Mutations in a minibinder against an ECF sigma factor

The target is an RNA polymerase sigma-70 factor of the ECF subfamily, from Streptomycetaceae.

Target sequence: MNHGLRMQRSRPVGDAGSPAACTVPGRATAHVDDLLVQIAHGSRDALGELYDLLAPLLLELLRSRLPVGADARSALVDGFSRVWRQAPSYEPGPHGLDWVIDRVTGEVTEPER

Starting binder sequence: SLREFLRLAEGRFDKGSPFYRALLEFAERPFRSAEEARAAFAEIRRRFPDTREVRLAELALEVYLRMQQ

Structure prediction before any mutation:
């Protein structure tokens, strides 16, 4: 069954995972996805580039989510340590920015569990 | 707001550039949805070269939109 597959919209789930990329996909977000692949292969240069791109943005995100007086810079560094350690287990795909945000904020789960 | 969010990274933008002026005007607009905001940003992106500051602004938009969820 299913071999006449056309590229099938390529969504294995058949849901409307429609690509409603109603706008041109951002090259910057694709760049994050590519950097994560490089980080997963041990590239410290890619980790540094990702940090340079995202640190000011993610620092502000952390300040908006952490209690008053919390050390957002330390949380950011800890978050990027998680990115480094966990990138090999990240399934490559178009969601790298969200994945990074989740590691940095820690809101989604305790990653080590 | 998005404008306030962008000010935190403003040292990474050329404040005299036409792109930065367009970005500030964009940041003042009310948007009804993330999709509308992305479409409006895409129109701005087409007017300017694919530079580091344009990429940074795109990432800033996406992080800001995630903050609003």
């Amino acid at each position: 069954m299913n071999h006449g597959l056309r590229m099938q919209r390529s969504r294995p789930v058949g849901d409307a995972g429609s690509p409603a990329a109603c706008t041109v996909p951002g090259r910057a977000t694709a760049h994050v996805d590519d950097l994560l692949v490089q980080i997963a292969h041990g590239s410290r240069d890619a980790l540094g580039e990702l940090y340079d791109l995202l640190a000011p943005l993610l620092l502000e995100l952390l300040r908006s989510r952490l209690p008053v007086g919390a050390d957002a810079r330390s949380a950011l560094v800890d978050g990027f340590s998680r990115v480094w350690r966990q990138a090999p287990s990240y399934e490559p795909g178009p969601h790298g920015l969200d994945w990074v945000i989740d590691r940095v904020t820690g809101e989604v789960t305790e990653p080590e569990r | 707001s998005l404008r306030e969010f962008l000010r935190l990274a403003e040292g990474r933008f050329d404040k005299g550039s036409p792109f930065y002026r367009a970005l500030l005007e964009f940041a003042e607009r009310p948007f009804r949805s993330a999709e509308e905001a992305r479409a409006a940003f895409a129109e701005i992106r087409r007017r300017f070269p694919d530079t580091r500051e344009v990429r940074l602004a795109e990432l800033a938009l996406e992080v800001y939109l995630r903050m609003q969820q």

All structures and changes in binding described here come from computation, and none has been measured.

The first candidate changes the binder's F to Y at position 5, in helix 1, and binding is predicted to be poorer. F5 rests against target L57 and E60. Tyrosine keeps those contacts and adds a hydrogen bond to the L57 backbone, but binder R66 loses its hold on target I101 and D102, which may outweigh the gain. The starting design stays.

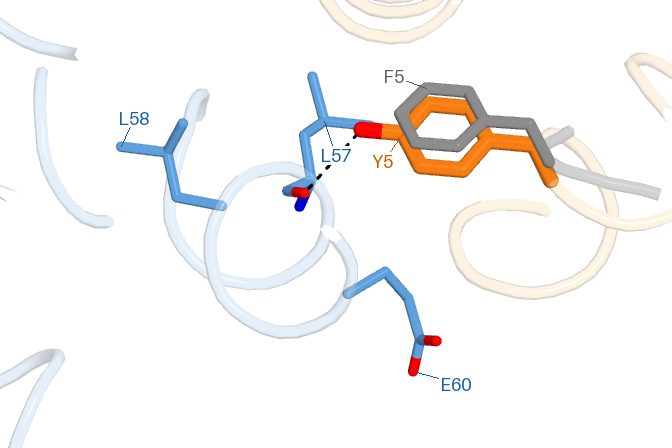
F to Y at position 5 beside target L57, L58 and E60, with the old side chain gray, the new one orange and target residues blue. Throughout, dashed lines are the polar contacts of just the one model drawn; only those that persist from model to model count as bonds in the text.

What R to I at position 66, in helix 4, does to predicted binding is weaken it. Arginine lies near the like charge of target R65, but forms salt bridges with target D98 and D102 and leans on I101. The shorter, uncharged isoleucine only grazes this patch and the binder shifts, probably for want of any salt bridge here.

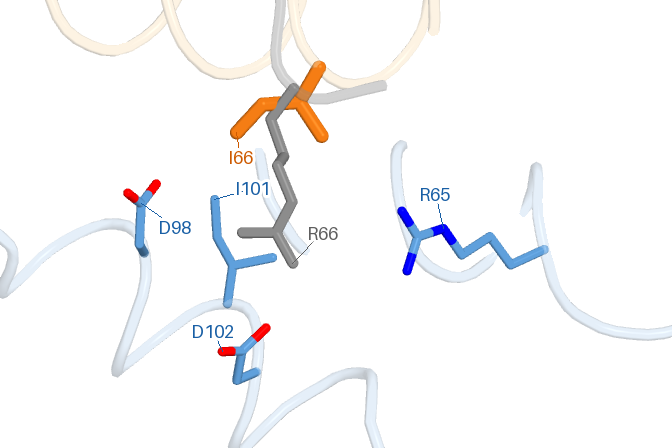
R to I at position 66, with target R65, D98, I101 and D102.

It would seem that F to V at position 5, together with M to E at position 67, leaves predicted affinity far lower. The binder can no longer be placed reliably on the target. Valine branches close to the backbone and tends to suit helices poorly, and glutamate puts a charge where M67, in helix 4, meets the hydrophobic target L61. Either mutation could be responsible.

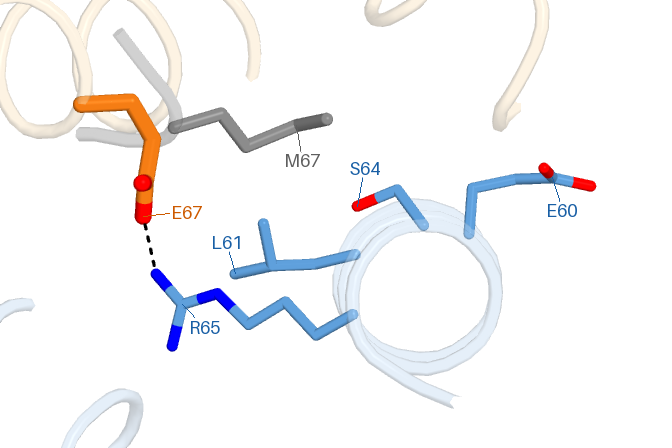
M to E at position 67, with target E60, L61, S64 and R65.

If A to I at position 60 is made, binding is expected to be much poorer. Binder A60, in helix 4, sits against target L57, and with isoleucine no dependable complex emerges. The likely reason is that the helix approaches too closely here to admit a larger side chain.

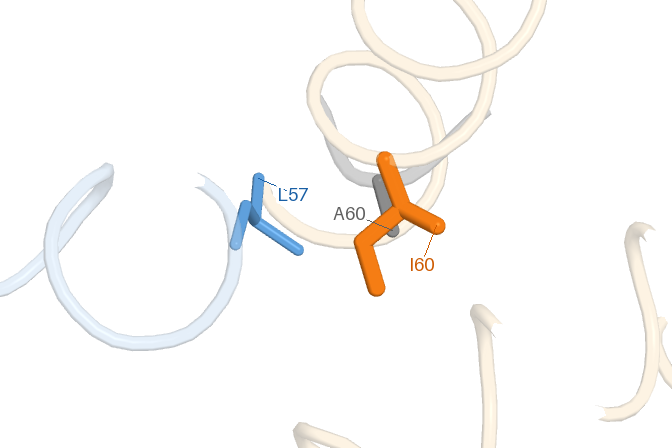
A to I at position 60, with target L57.

The next candidate pairs D to G at position 50 with L to N at position 59, which greatly weakens modelled binding. Binder D50 makes a salt bridge from a loop to target R27, while L59 in helix 4 nestles among target A28, L53 and L54. The candidate's placement is uncertain. Both the lost charge and a polar amide in a hydrophobic patch are plausible causes.

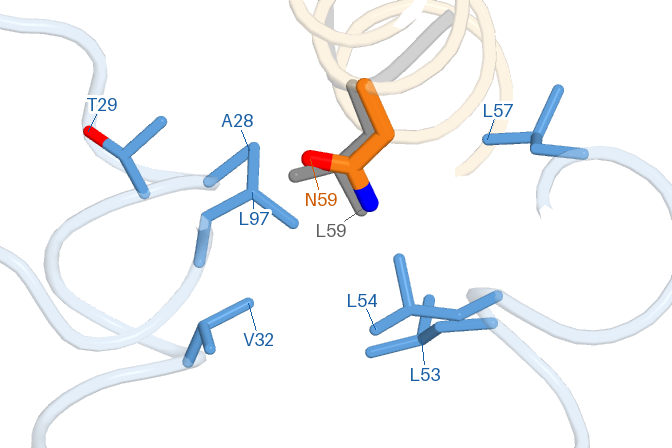
L to N at position 59, overlaid on the earlier design's pose, with target A28, T29, V32, L53, L54, L57 and L97.

F to M at position 5, combined with F to V at position 31, appears to leave predicted affinity higher. M5 gives up steady contact with target L57 and E60, and position 31, in a binder loop, has no lasting contact before or after. Binder E58 gains a hydrogen bond to the backbone of target A28, but it does so with tyrosine at position 5 too, so the contacts do not explain the result. Neither mutation can be credited alone, and both enter the best design so far.

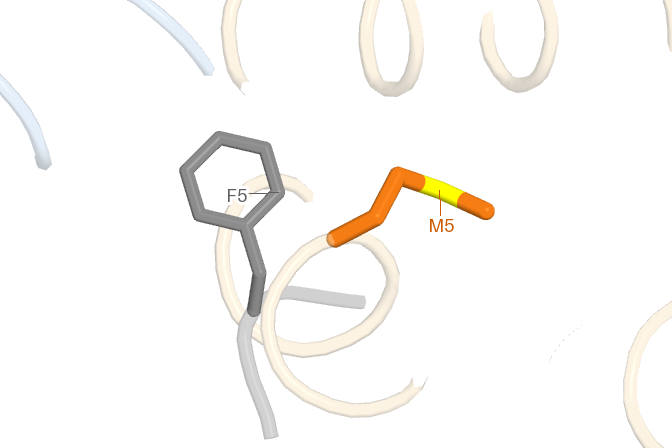
F to M at position 5, with the old binder overlaid on the new pose and no target residue near enough to draw.

If R to F at position 52 is added, binding is predicted to be far poorer. Binder R52, in helix 4, only brushes target E49, D52 and L53, yet phenylalanine leaves no well-defined complex. A positive side chain probably suits this acidic stretch better than an aromatic ring does.

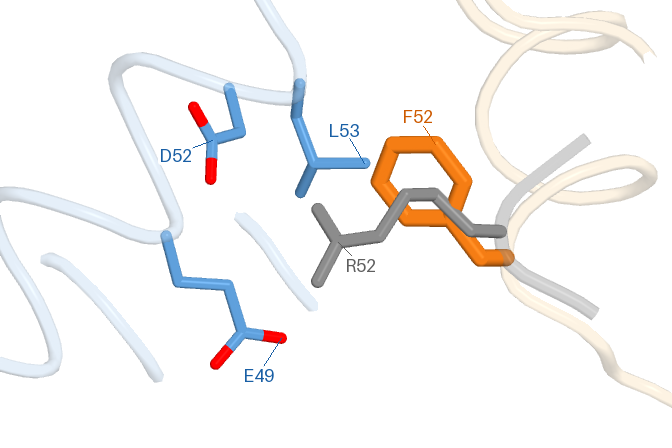
R to F at position 52, with target E49, D52 and L53.

What R to F at position 12 does to computed binding is weaken it sharply. R12 reaches from a binder loop to lie against target P56, and once it is replaced the binder has no reliable placement. A ring can stack on proline, so the loss suggests that arginine's charge or hydrogen bonding matters as well.

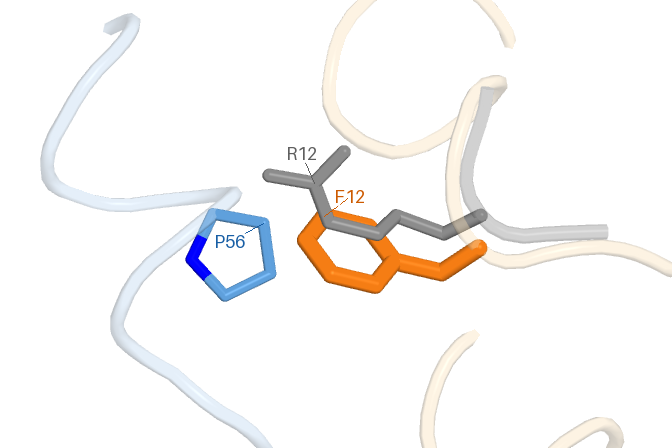
R to F at position 12, overlaid on the earlier design's pose, with target P56.

It would seem that E to A at position 4, in helix 1, leaves predicted affinity lower. Neither side chain stays in touch with the target, so the contacts offer no explanation.

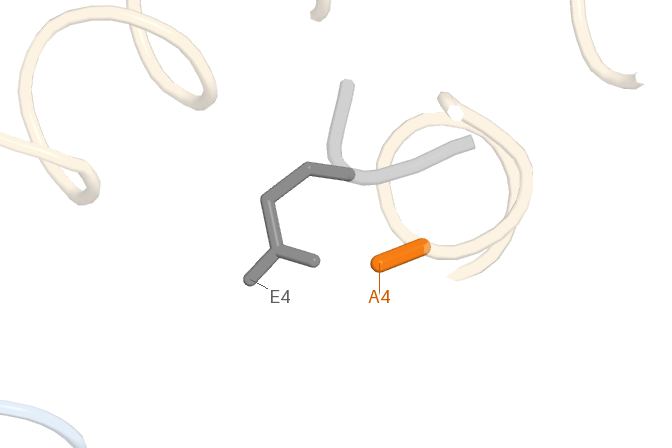
E to A at position 4, with no target residue near enough to draw.

If E to I at position 58 and A to F at position 60 are made together, binding is expected to be much poorer. Both positions lie in helix 4, where E58 rests on target G26 and A28 and hydrogen bonds to their backbone, and A60 faces target L57. No trustworthy arrangement is found for the candidate. An isoleucine side chain cannot make those bonds, and phenylalanine probably crowds the target as isoleucine seems to at position 60, but the share of each is unknown.

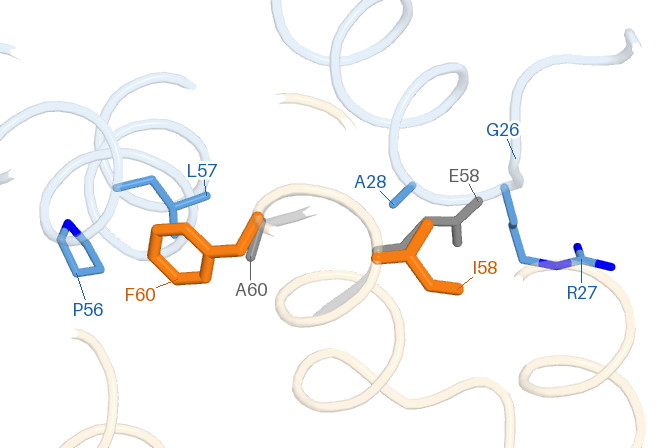
E to I at position 58 and A to F at position 60, overlaid on the earlier design's pose, with target G26, R27, A28, P56 and L57.

What L to N at position 8 and A to Y at position 9 jointly do to predicted binding is weaken it. In helix 1, N8 swaps leucine's packing against target E60 for a hydrogen bond. Where binder A9 only skims target L57, Y9 presses on P56 and L57 and bonds to the L57 backbone. The new bonds may not repay the cost of taking polar groups out of water, though the two mutations cannot be separated.

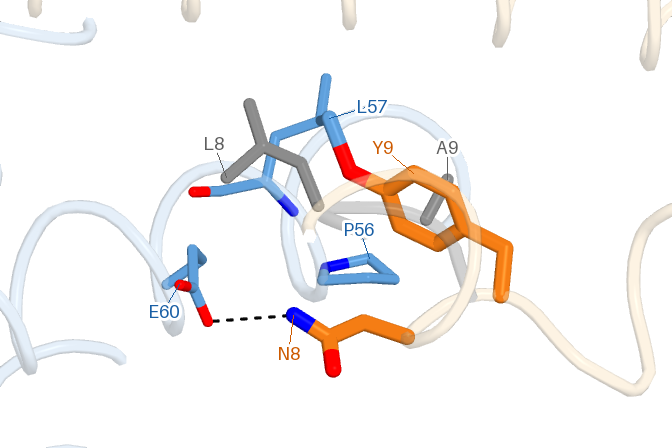
L to N at position 8 and A to Y at position 9, with the old binder overlaid on the new pose, beside target P56, L57 and E60.

R to I at position 66, now tried on the design carrying M5 and V31, would seem to leave predicted affinity lower. This time isoleucine settles against target L97, D98 and I101, but arginine's salt bridges to target D98 and D102 are again gone. Seeing the same outcome in two backgrounds suggests that packing alone does not replace a charge pair at this position.

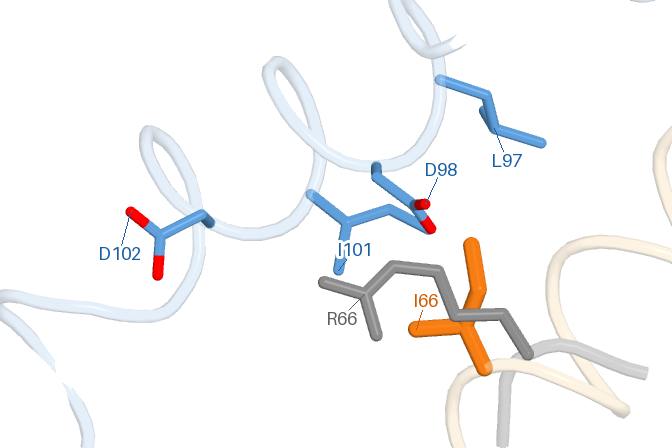
R to I at position 66, with target L97, D98, I101 and D102.

If L to A at position 59 is made, modelled binding is far poorer. In the best design so far, L59 fills a hydrophobic patch formed by target A28, V32, L53 and L54. With alanine the binder sits differently, and position 59 ends up in only glancing contact with target P56, L57 and E60. This single mutation points to the leucine as an anchor for helix 4, which would also fit the poor result of the earlier pair containing asparagine here.

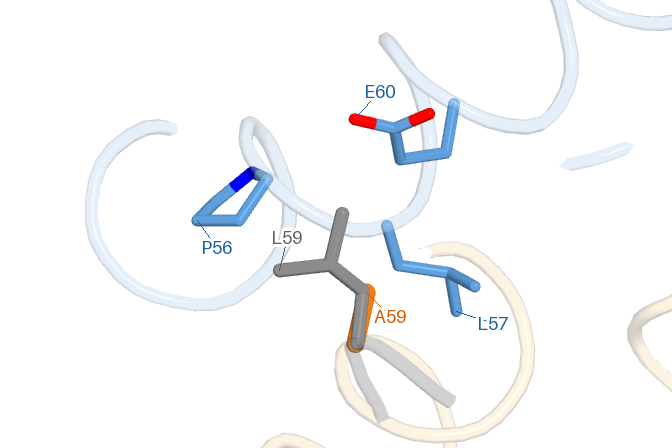
L to A at position 59, with the old binder overlaid on the new pose, beside target P56, L57 and E60.

The computed effect of L to R at position 56 with E to F at position 62 is to weaken binding greatly. In helix 4, L56 lightly touches target L53 and L57, and E62 lies against target L97. The candidate's placement is too uncertain for new contacts to be read. Arginine would bring a charge next to two leucines, and a rigid ring may not fit where the flexible glutamate does, so either mutation could be the cause.

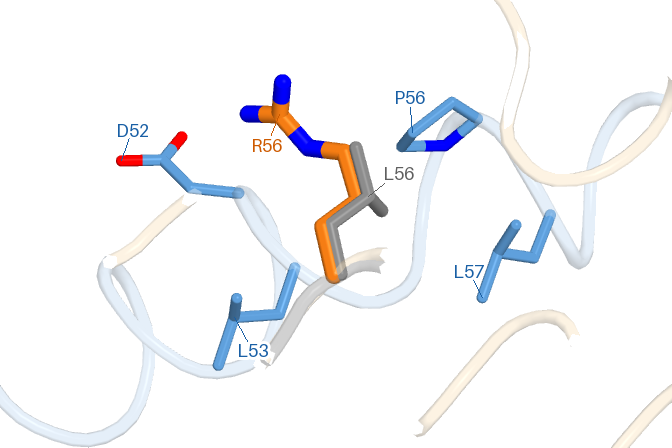
L to R at position 56, overlaid on the earlier design's pose, with target D52, L53, P56 and L57.

It would seem that R to E at position 66 leaves predicted affinity higher. Reversing the charge gives up the salt bridges to target D98 and D102 and makes one with target R65 instead. E66 also keeps the packing against target I101, adds contact with L61 and R65, and forms a backbone hydrogen bond to R65. The target offers charges of both signs here, which may be why arginine and glutamate both outdo isoleucine. Glutamate's advantage plausibly comes from making a partner of R65 while packing more broadly. The mutation joins the best design so far.

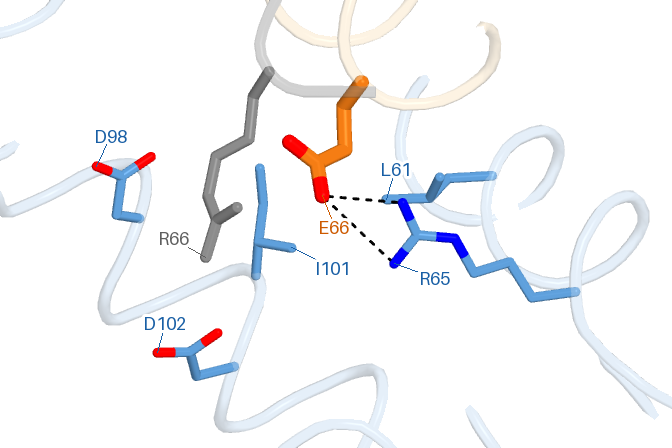
R to E at position 66, with target L61, R65, D98, I101 and D102.

If F to L at position 13 is made, binding is expected to be better. Neither residue at this loop position keeps contact with the target, and the gains appear elsewhere. The neighbouring binder R12 adds a hydrogen bond to the backbone of target L53, binder L56 closes onto that same leucine, and binder R45 makes a backbone hydrogen bond to target R27. The smaller side chain may let the loop and nearby helices settle more closely. L13 is carried forward.

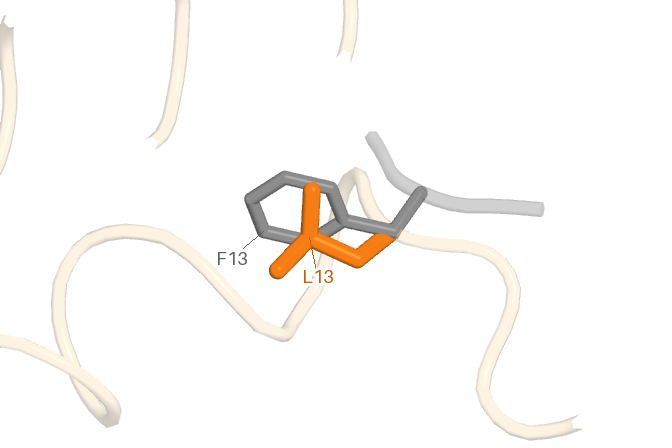
F to L at position 13, with no target residue near enough to draw.

What R to Q at position 12 does to predicted binding is weaken it severely. Glutamine still rests on target P56, but lacks arginine's hydrogen bonds to the backbone of target D52 and L53. Farther away, binder L59 loses touch with target L97, and binder E66 loses its backbone hydrogen bond to target R65. Taken with the phenylalanine result, this suggests that covering the proline is not enough, and that the position needs arginine's long reach and hydrogen-bonding tip.

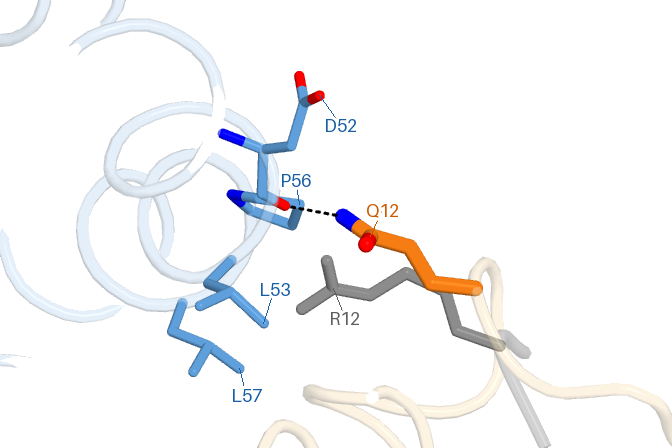
R to Q at position 12, with target D52, L53, P56 and L57.

R to I at position 52 appears to leave computed affinity far lower. In the best design so far, binder R52 forms a salt bridge with target E49 and lies along target L53. Isoleucine could in principle pack against the leucine, but it cannot pair with the acid, and no reliable complex results. Both hydrophobic replacements at this position fare badly, which supports a role for the positive charge.

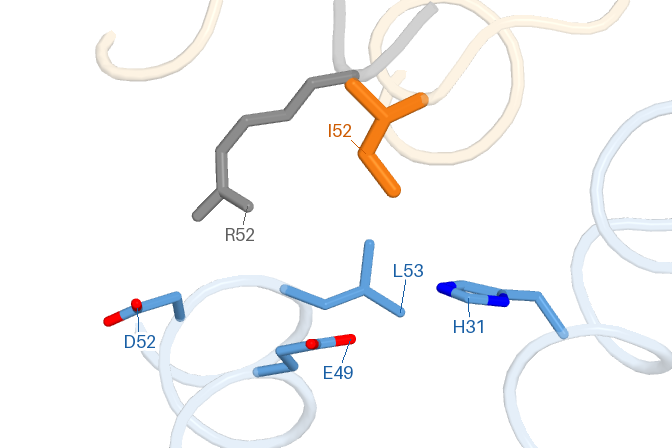
R to I at position 52, with target H31, E49, D52 and L53.

The best design overall carries F to M at position 5, F to L at position 13, F to V at position 31 and R to E at position 66. It is predicted to bind far better than the starting design, and its interface is modelled with confidence.

Final binder sequence: SLREMLRLAEGRLDKGSPFYRALLEFAERPVRSAEEARAAFAEIRRRFPDTREVRLAELALEVYLEMQQ

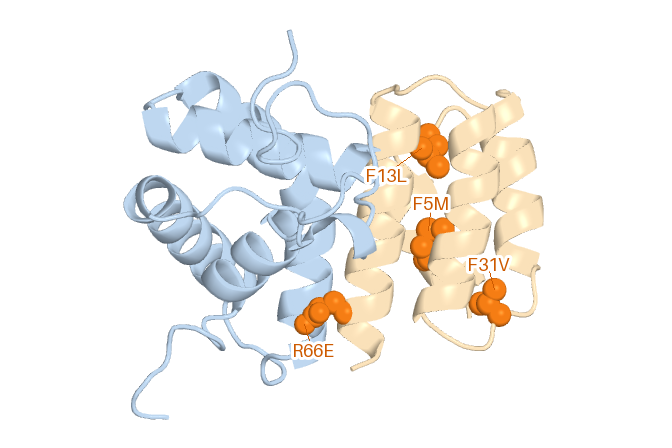
The whole final complex, with the target pale blue, the binder pale orange and the side chains that differ from the start as orange spheres.

The predictions favor a binder that lays helix 4 along the target's hydrophobic surface of A28, L53, L54, L57, L61 and L97. They favor leucine at binder position 59 to fill the central patch and a small alanine at position 60 against target L57. Binder L56, E62, V63 and M67 extend this packing, L8 leans on target E60, and R45, F48, D50, R55 and E58 hold the target's G26 to A28 stretch. None of these supporting residues is mutated alone, so their individual importance is less certain.

Around that core, the predictions favor long, charged side chains: arginine at binder position 12 to reach the backbone of target D52 and L53, arginine at position 52 to pair with target E49, and glutamate at position 66 to pair with target R65. Away from direct contact, they prefer leucine at position 13, glutamate at position 4, and methionine at position 5 together with valine at position 31. They argue against shrinking position 59, enlarging position 60, or trading the charges at positions 12, 52 and 66 for neutral side chains. Neither candidate that adds hydrogen bonds from helix 1 improves predicted binding, so a new contact is not by itself a reason to keep a mutation.